Q: The target is the crossover junction endodeoxyribonuclease RusA: METVRLELPIPPLVNHYWRHITIKGTPRTLISARGRDFRKNVMQIVGDEKKALKIDSRVKVNVVVCPPDRRKRDIDGYLKALLDSLTHAGVWLDDEQVDSIYITRGEVVKGGKAVVEILPMEV

The starting binder is an antibody Fv: VH: EVQLVESGGGLMRPGGSLKLSCAASGFTFSNFGISWVRQTPEKRLEWVAYINFDGSKKYYADTEKGRFTISRDNAKNTLYLQLSSLKIEDTAMYYCVRRGSSGYSTYYWGQGTSVTVSS VL: DIKMTQSPSSMYASLGERVTFTCKASQDVEDDVSWFQQRPGKSPKTLIYRADYLQDGVPSRFSGSGSGQDYSLTISSLEYEDMGVYFCLQYLERIRTFGGGTKLELK

Here is the predicted structure of the unmutated complex.
Amino acid sequence: METVRLELPIPPLVNHYWRHITIKGTPRTLISARGRDFRKNVMQIVGDEKKALKIDSRVKVNVVVCPPDRRKRDIDGYLKALLDSLTHAGVWLDDEQVDSIYITRGEVVKGGKAVVEILPMEV
Amino acid sequence: EVQLVESGGGLMRPGGSLKLSCAASGFTFSNFGISWVRQTPEKRLEWVAYINFDGSKKYYADTEKGRFTISRDNAKNTLYLQLSSLKIEDTAMYYCVRRGSSGYSTYYWGQGTSVTVSS
Amino acid sequence: DIKMTQSPSSMYASLGERVTFTCKASQDVEDDVSWFQQRPGKSPKTLIYRADYLQDGVPSRFSGSGSGQDYSLTISSLEYEDMGVYFCLQYLERIRTFGGGTKLELK
């Protein structure tokens, strides 16, 4: 089984990834400027490492999130930005392919980071 | 070993309909998206359709939109392509094709099933 | 849609000769190129993926190269069994497209 590994900047929390507005009385959700910046960074890293693999099988994902400081943060808050950005960068075709996610808080790292391992399901 | 076996091809008149099948074995079918690819008598390869692992998303080449329907039955490990309103230009060998589980792996091709449309 | 242009459509070569196939994309495809060989009467089989990775079981005389819009497949020393049609495929976007193929015939 070939594991795909990426080291990424720390994702924005979900409440900073989306922008919630109302158009003609209807609530809408759009990607924020911070969200767009994160997408661009992920796309650059995935492109530079030649990991826009368009995986089209079901996958398992392991994530270690290393925060930039000791402030309290819910670790599941990183997942939406992370998965959306990996989909946008072409690592897989759609995030519905993700069968399981294992996420762990890592050590504090200057600037923060996220280490992602993608395990394509086989046979 | 990954195996893909197509069937259901034949000789048809323009305007007819035909349903192709692809029997999959040697892997967990419900874990993978699968494509139909065809090869014309001129030997040109054309991507026709793709269906994701659970069938919730389907994509078609622009030239085939509206005439072909891709589907799958994960309980039977079978992929289908419904061809409708057949044209002479649909004459081809039809293959089902699976990609490897990572982007660094191969493609798996069936042997193909022949469709001939003539008056 | 991304167009893949293969040229020439056919070529003749002698046993032992170095043979190079080319494929040009209408835009940068970021190394998302595979090469296939189709022997007479057989289905296509993968030779190269991700522009330059050799598929397991494919003889080392085959190699891939290229980047951006320009990609090549090389047979370092042609053997009789290499007769057939060679195709490139881009898969950068959801819509995948094949080149038109190059038929290789022995002199």

How does it sit on RusA?

A: With each chain numbered sequentially, the heavy-chain loops cover target L53 to R58 and L93 to Q97. Light-chain D31, D32 and R96 form salt bridges with target K50, K54 and D56, respectively. All contacts and outcomes here come from computed structures assessed at the interface, not from measurements.

Q: What does light-chain D32->N do?

A: This CDR-L1 aspartate pairs with target K54. The mutant ranks about the same and is not kept. Asparagine only grazes target A52 and K54, while heavy-chain Y50 gains contact with target D56, possibly offsetting the lost salt bridge.

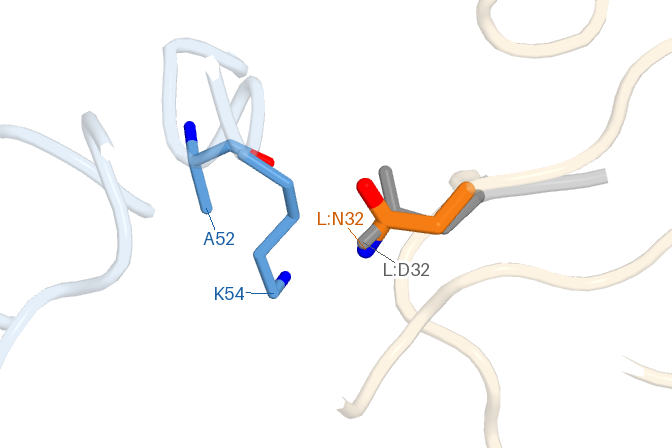
Light-chain D32->N near target A52 and K54, with the old side chain gray, the new one orange and target residues blue. Dashes in these pictures mark polar contacts in a single prediction; a bond that most other predictions lack is treated as absent in the text.

Q: And heavy-chain S101->G?

A: The serine, in CDR-H3, hydrogen-bonds through its backbone to target S57. Predicted affinity rises, and this becomes the working design. Glycine only brushes target M1 and E2, but heavy-chain Y50 gains a hydrogen bond to target D56, and heavy-chain D54 no longer sits near the like-charged target E96. Losing the side chain may let the interface settle differently.

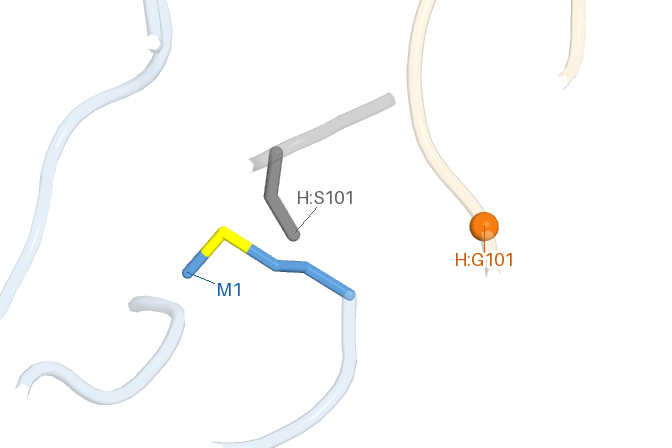
Heavy-chain S101->G near target M1, with the old binder laid onto the new pose.

Q: What about heavy-chain R99->Y?

A: This CDR-H3 arginine hydrogen-bonds to the backbone of target L53 and K54. The mutant ranks far worse and is dropped. No reliable pose emerges; tyrosine probably cannot replace arginine's spread of hydrogen-bond donors.

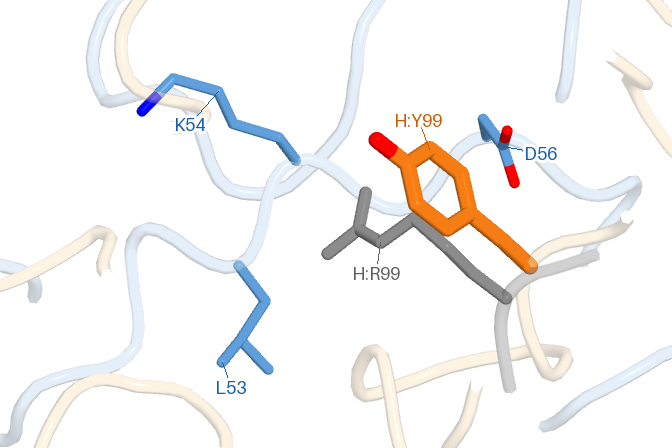
Heavy-chain R99->Y, with target L53, K54 and D56.

Q: How does heavy-chain G33->F fare?

A: The glycine, in CDR-H1, hardly reaches target D56. The mutation is predicted to stabilize the complex and is kept. Phenylalanine lies against target D56, L93 and Q97, and its backbone hydrogen-bonds to that of D56. Heavy-chain Y50 and F53 also gain contact with target L93 and E96, respectively. The ring likely fills space that glycine leaves empty.

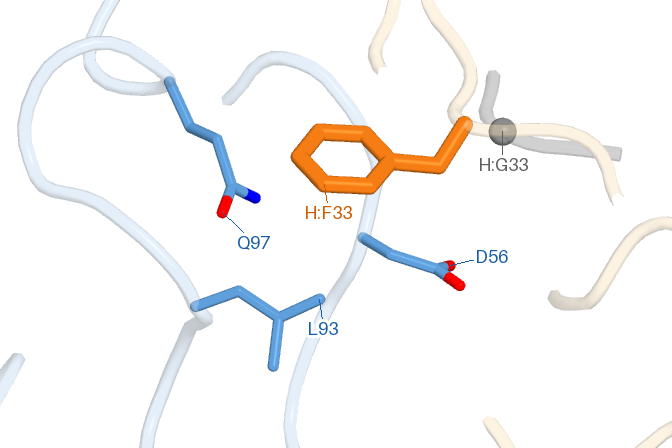
Heavy-chain G33->F, with target D56, L93 and Q97.

Q: With that ring in place, what does heavy-chain R99->Y do?

A: The arginine still holds the backbone of target L53 and K54, and now rests against target D56. Predicted affinity falls sharply, so arginine stays. Again there is no dependable pose, suggesting that the added ring cannot make up for those bonds.

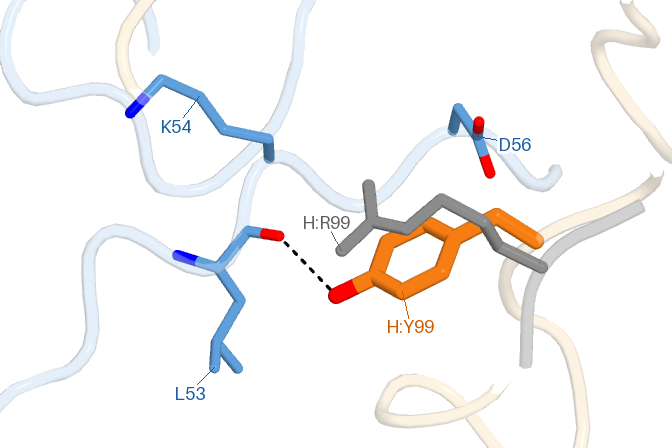
Heavy-chain R99->Y beside target L53, K54 and D56.

Q: And heavy-chain G101->L?

A: In the working design, this glycine's backbone hydrogen-bonds to target E122. The predicted effect is negative, and glycine stays. Leucine meets target P120, but that hydrogen bond disappears and heavy-chain Y104 loses target M1. The new hydrophobic contact apparently does not repay those losses.

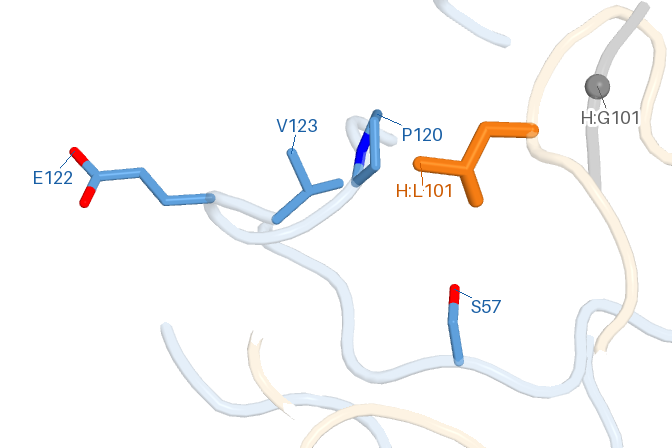
Heavy-chain G101->L, with target S57, P120, E122 and V123.

Q: What happens with light-chain R96->T?

A: This CDR-L3 arginine, initially paired with target D56, now only skims it. The mutant ranks far worse and is discarded. It yields no trustworthy pose, which so faint a contact does not explain. Arginine may supply useful charge near target D56 or support neighboring loops.

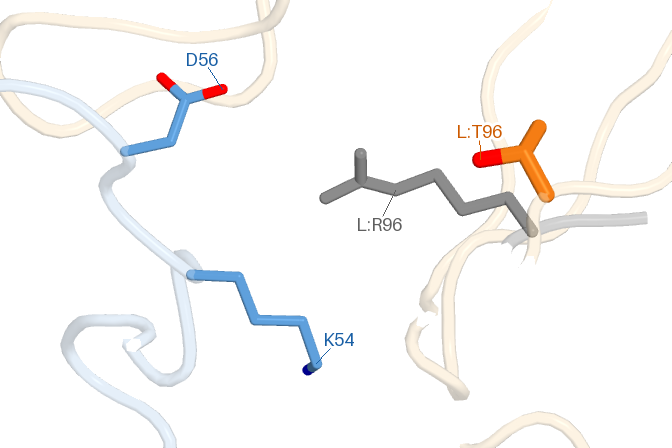
Light-chain R96->T, with target K54 and D56.

Q: What about going back, with heavy-chain G101->S?

A: Glycine has its backbone bond to target E122. Predicted affinity falls, so the reversal is not kept. Serine bonds to target S57 instead and touches P120, while heavy-chain Y104 trades target M1 and I55 for E2 and L53. Since serine and leucine both trail glycine, the loop seems to benefit from glycine's flexibility or minimal size.

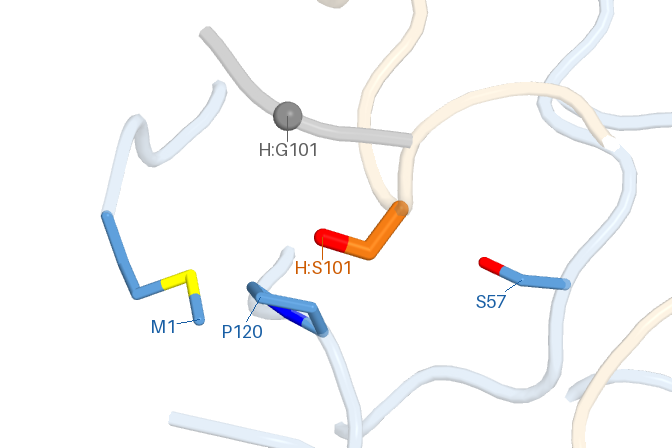
Heavy-chain G101->S near target M1, S57 and P120, with the old binder laid onto the new pose.

Q: And heavy-chain R99->P?

A: Arginine bonds to the backbone of target L53 and K54 and leans on D56. Proline is predicted to destabilize the complex greatly and is rejected. No convincing pose results. Proline has no hydrogen-bond donor and may also distort the base of CDR-H3.

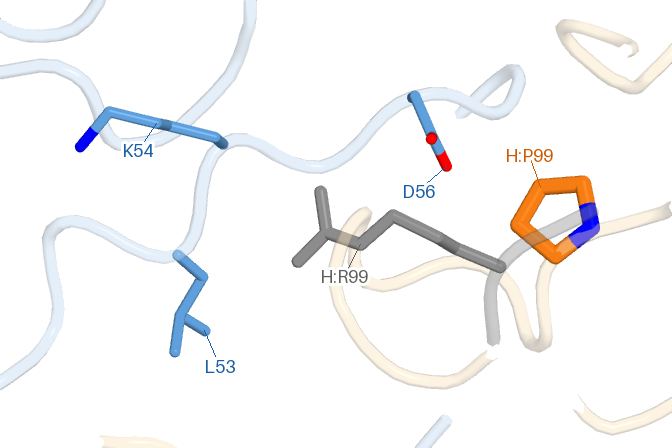
Heavy-chain R99->P, with target L53, K54 and D56.

Q: What does heavy-chain G103->A do?

A: This CDR-H3 glycine lightly touches target L53. Predicted affinity falls steeply, so glycine remains. Alanine gains a backbone-to-backbone hydrogen bond with target L53, and heavy-chain N31 bonds to the backbone of target E122, while heavy-chain Y104 loses target M1. These contacts do not explain so large a drop; perhaps the loop needs a shape that glycine adopts more easily.

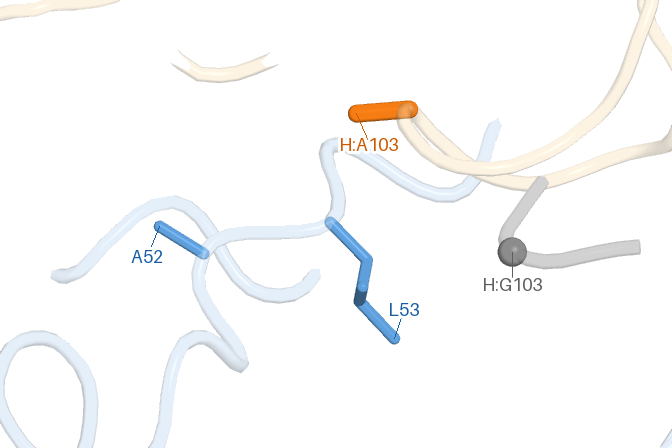
Heavy-chain G103->A near target A52 and L53, with the old binder laid onto the new pose.

Q: How about light-chain E30->R?

A: This CDR-L1 glutamate has no lasting contact with the target. The mutant ranks better and becomes the working design. Arginine just grazes target M43, and heavy-chain Y104 gains contact with target L53. The contacts explain little, though reversing the charge may suit acidic residues in this region, such as target E49.

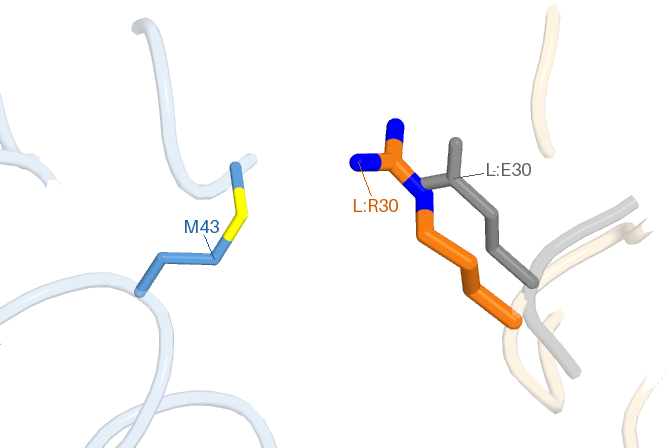
Light-chain E30->R, with target M43.

Q: What does light-chain D32->N do in this background?

A: The aspartate still forms its salt bridge with target K54. This time the predicted effect is strongly negative, and aspartate stays. Asparagine scarcely reaches target A52 and K54. Light-chain Y91 also loses its contact with that lysine, although light-chain L92 gains a backbone bond to it. The interface seems to have grown more dependent on the salt bridge, but no single intervening mutation can be held responsible.

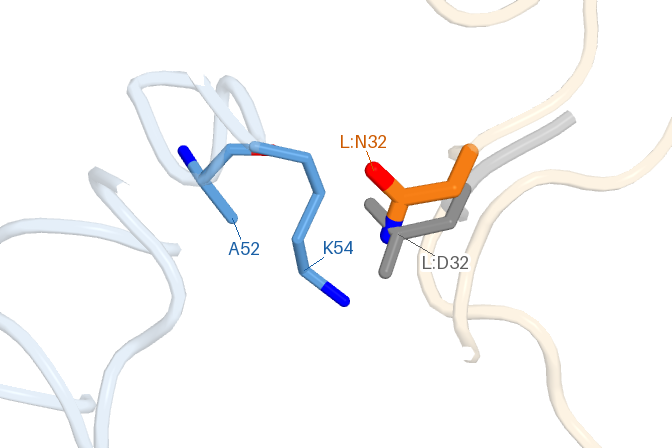
Light-chain D32->N beside target A52 and K54.

Q: And heavy-chain F32->N?

A: This CDR-H1 ring rests on target S57 and E122. The mutant ranks worse and is set aside. Asparagine makes only glancing contact with target D56, S57 and E122. Heavy-chain N52 loses its bond to target E96, and heavy-chain Y104 loses target L53 and P120. Light-chain R50 gains bonds to the backbone of target G47 and E49, but these apparently cannot replace the ring's broad surface.

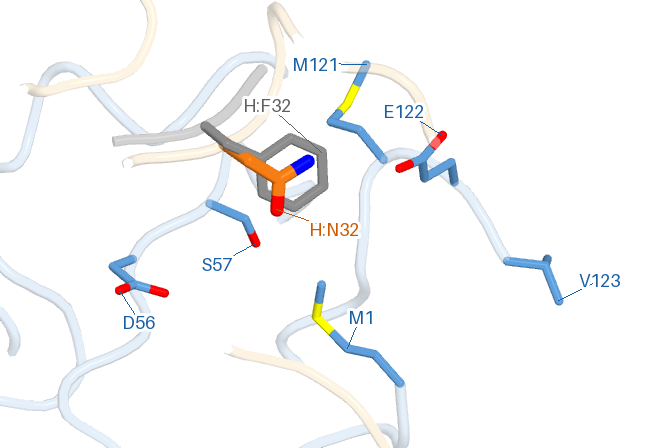
Heavy-chain F32->N, with target M1, D56, S57, M121, E122 and V123.

Q: How does heavy-chain R99->Y fare here?

A: Arginine now adds a salt bridge with target D56 to its backbone bonds with target L53 and K54. Predicted affinity falls heavily, leaving the working design unchanged. Once more no pose is credible, probably because tyrosine supplies neither the charge nor the same bonding geometry.

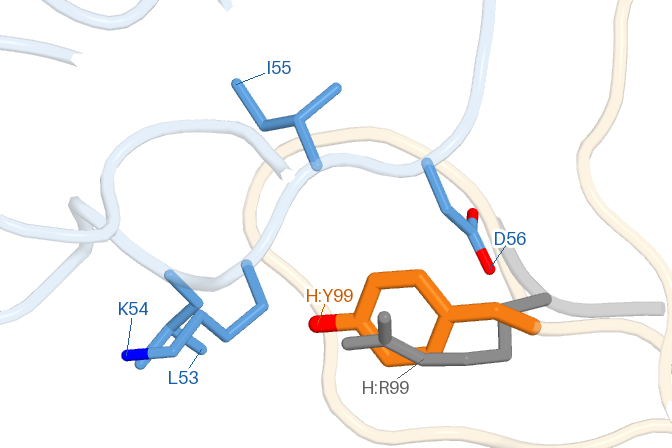
Heavy-chain R99->Y, with target L53, K54, I55 and D56.

Q: What about the reversal, heavy-chain F33->G?

A: The ring contacts target D56, L93 and Q97, while the backbone bonds to D56. The mutation is predicted to destabilize the complex, so phenylalanine stays. Glycine retains the backbone bond, which suggests that the benefit comes from the ring itself. Heavy-chain D54 also ends up near target E96 again, a likely repulsion.

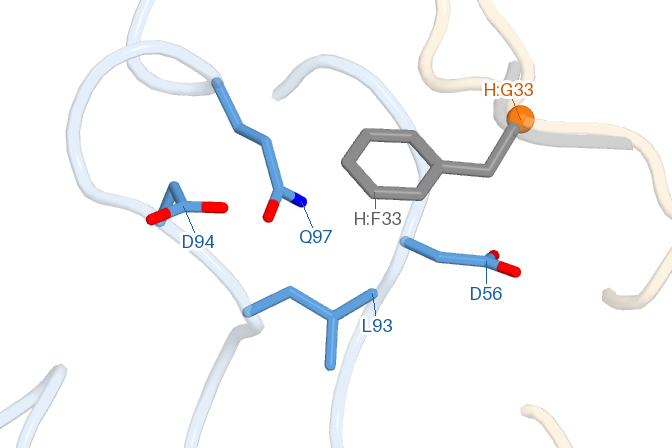
Heavy-chain F33->G, with target D56, L93, D94 and Q97.

Q: Which design ranks best overall?

A: The one carrying heavy-chain S101->G and G33->F with light-chain E30->R. It ranks far better than the start, and its predicted interface is moderately confident.

Its sequence is: VH: EVQLVESGGGLMRPGGSLKLSCAASGFTFSNFFISWVRQTPEKRLEWVAYINFDGSKKYYADTEKGRFTISRDNAKNTLYLQLSSLKIEDTAMYYCVRRGGSGYSTYYWGQGTSVTVSS VL: DIKMTQSPSSMYASLGERVTFTCKASQDVRDDVSWFQQRPGKSPKTLIYRADYLQDGVPSRFSGSGSGQDYSLTISSLEYEDMGVYFCLQYLERIRTFGGGTKLELK

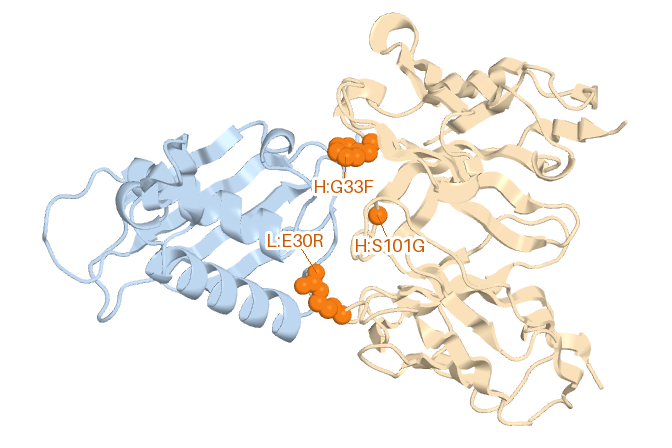
The final complex, with the target pale blue, the binder pale orange and side chains that differ from the start as orange spheres.

Q: What does this target want from a binder?

A: The predictions favor complementary charges along target L53 to D56: arginine at heavy-chain 99 for the exposed backbone and D56, and aspartate at light-chain 32 for target K54. They favor aromatic rings at heavy-chain 32, against target S57 and E122, and at heavy-chain 33, against target D56, L93 and Q97. Glycine is preferred at heavy-chain 101 and 103, and arginine at light-chain 30 and 96, although both arginines make little direct contact. Heavy-chain N31, Y50, F53 and Y104 also carry much of the modelled interface, but no mutant tests them.

The predictions argue against adding side chains at those CDR-H3 glycines, shrinking the CDR-H1 rings, or removing the charges around target K54 and D56, even where one looks dispensable in an earlier design.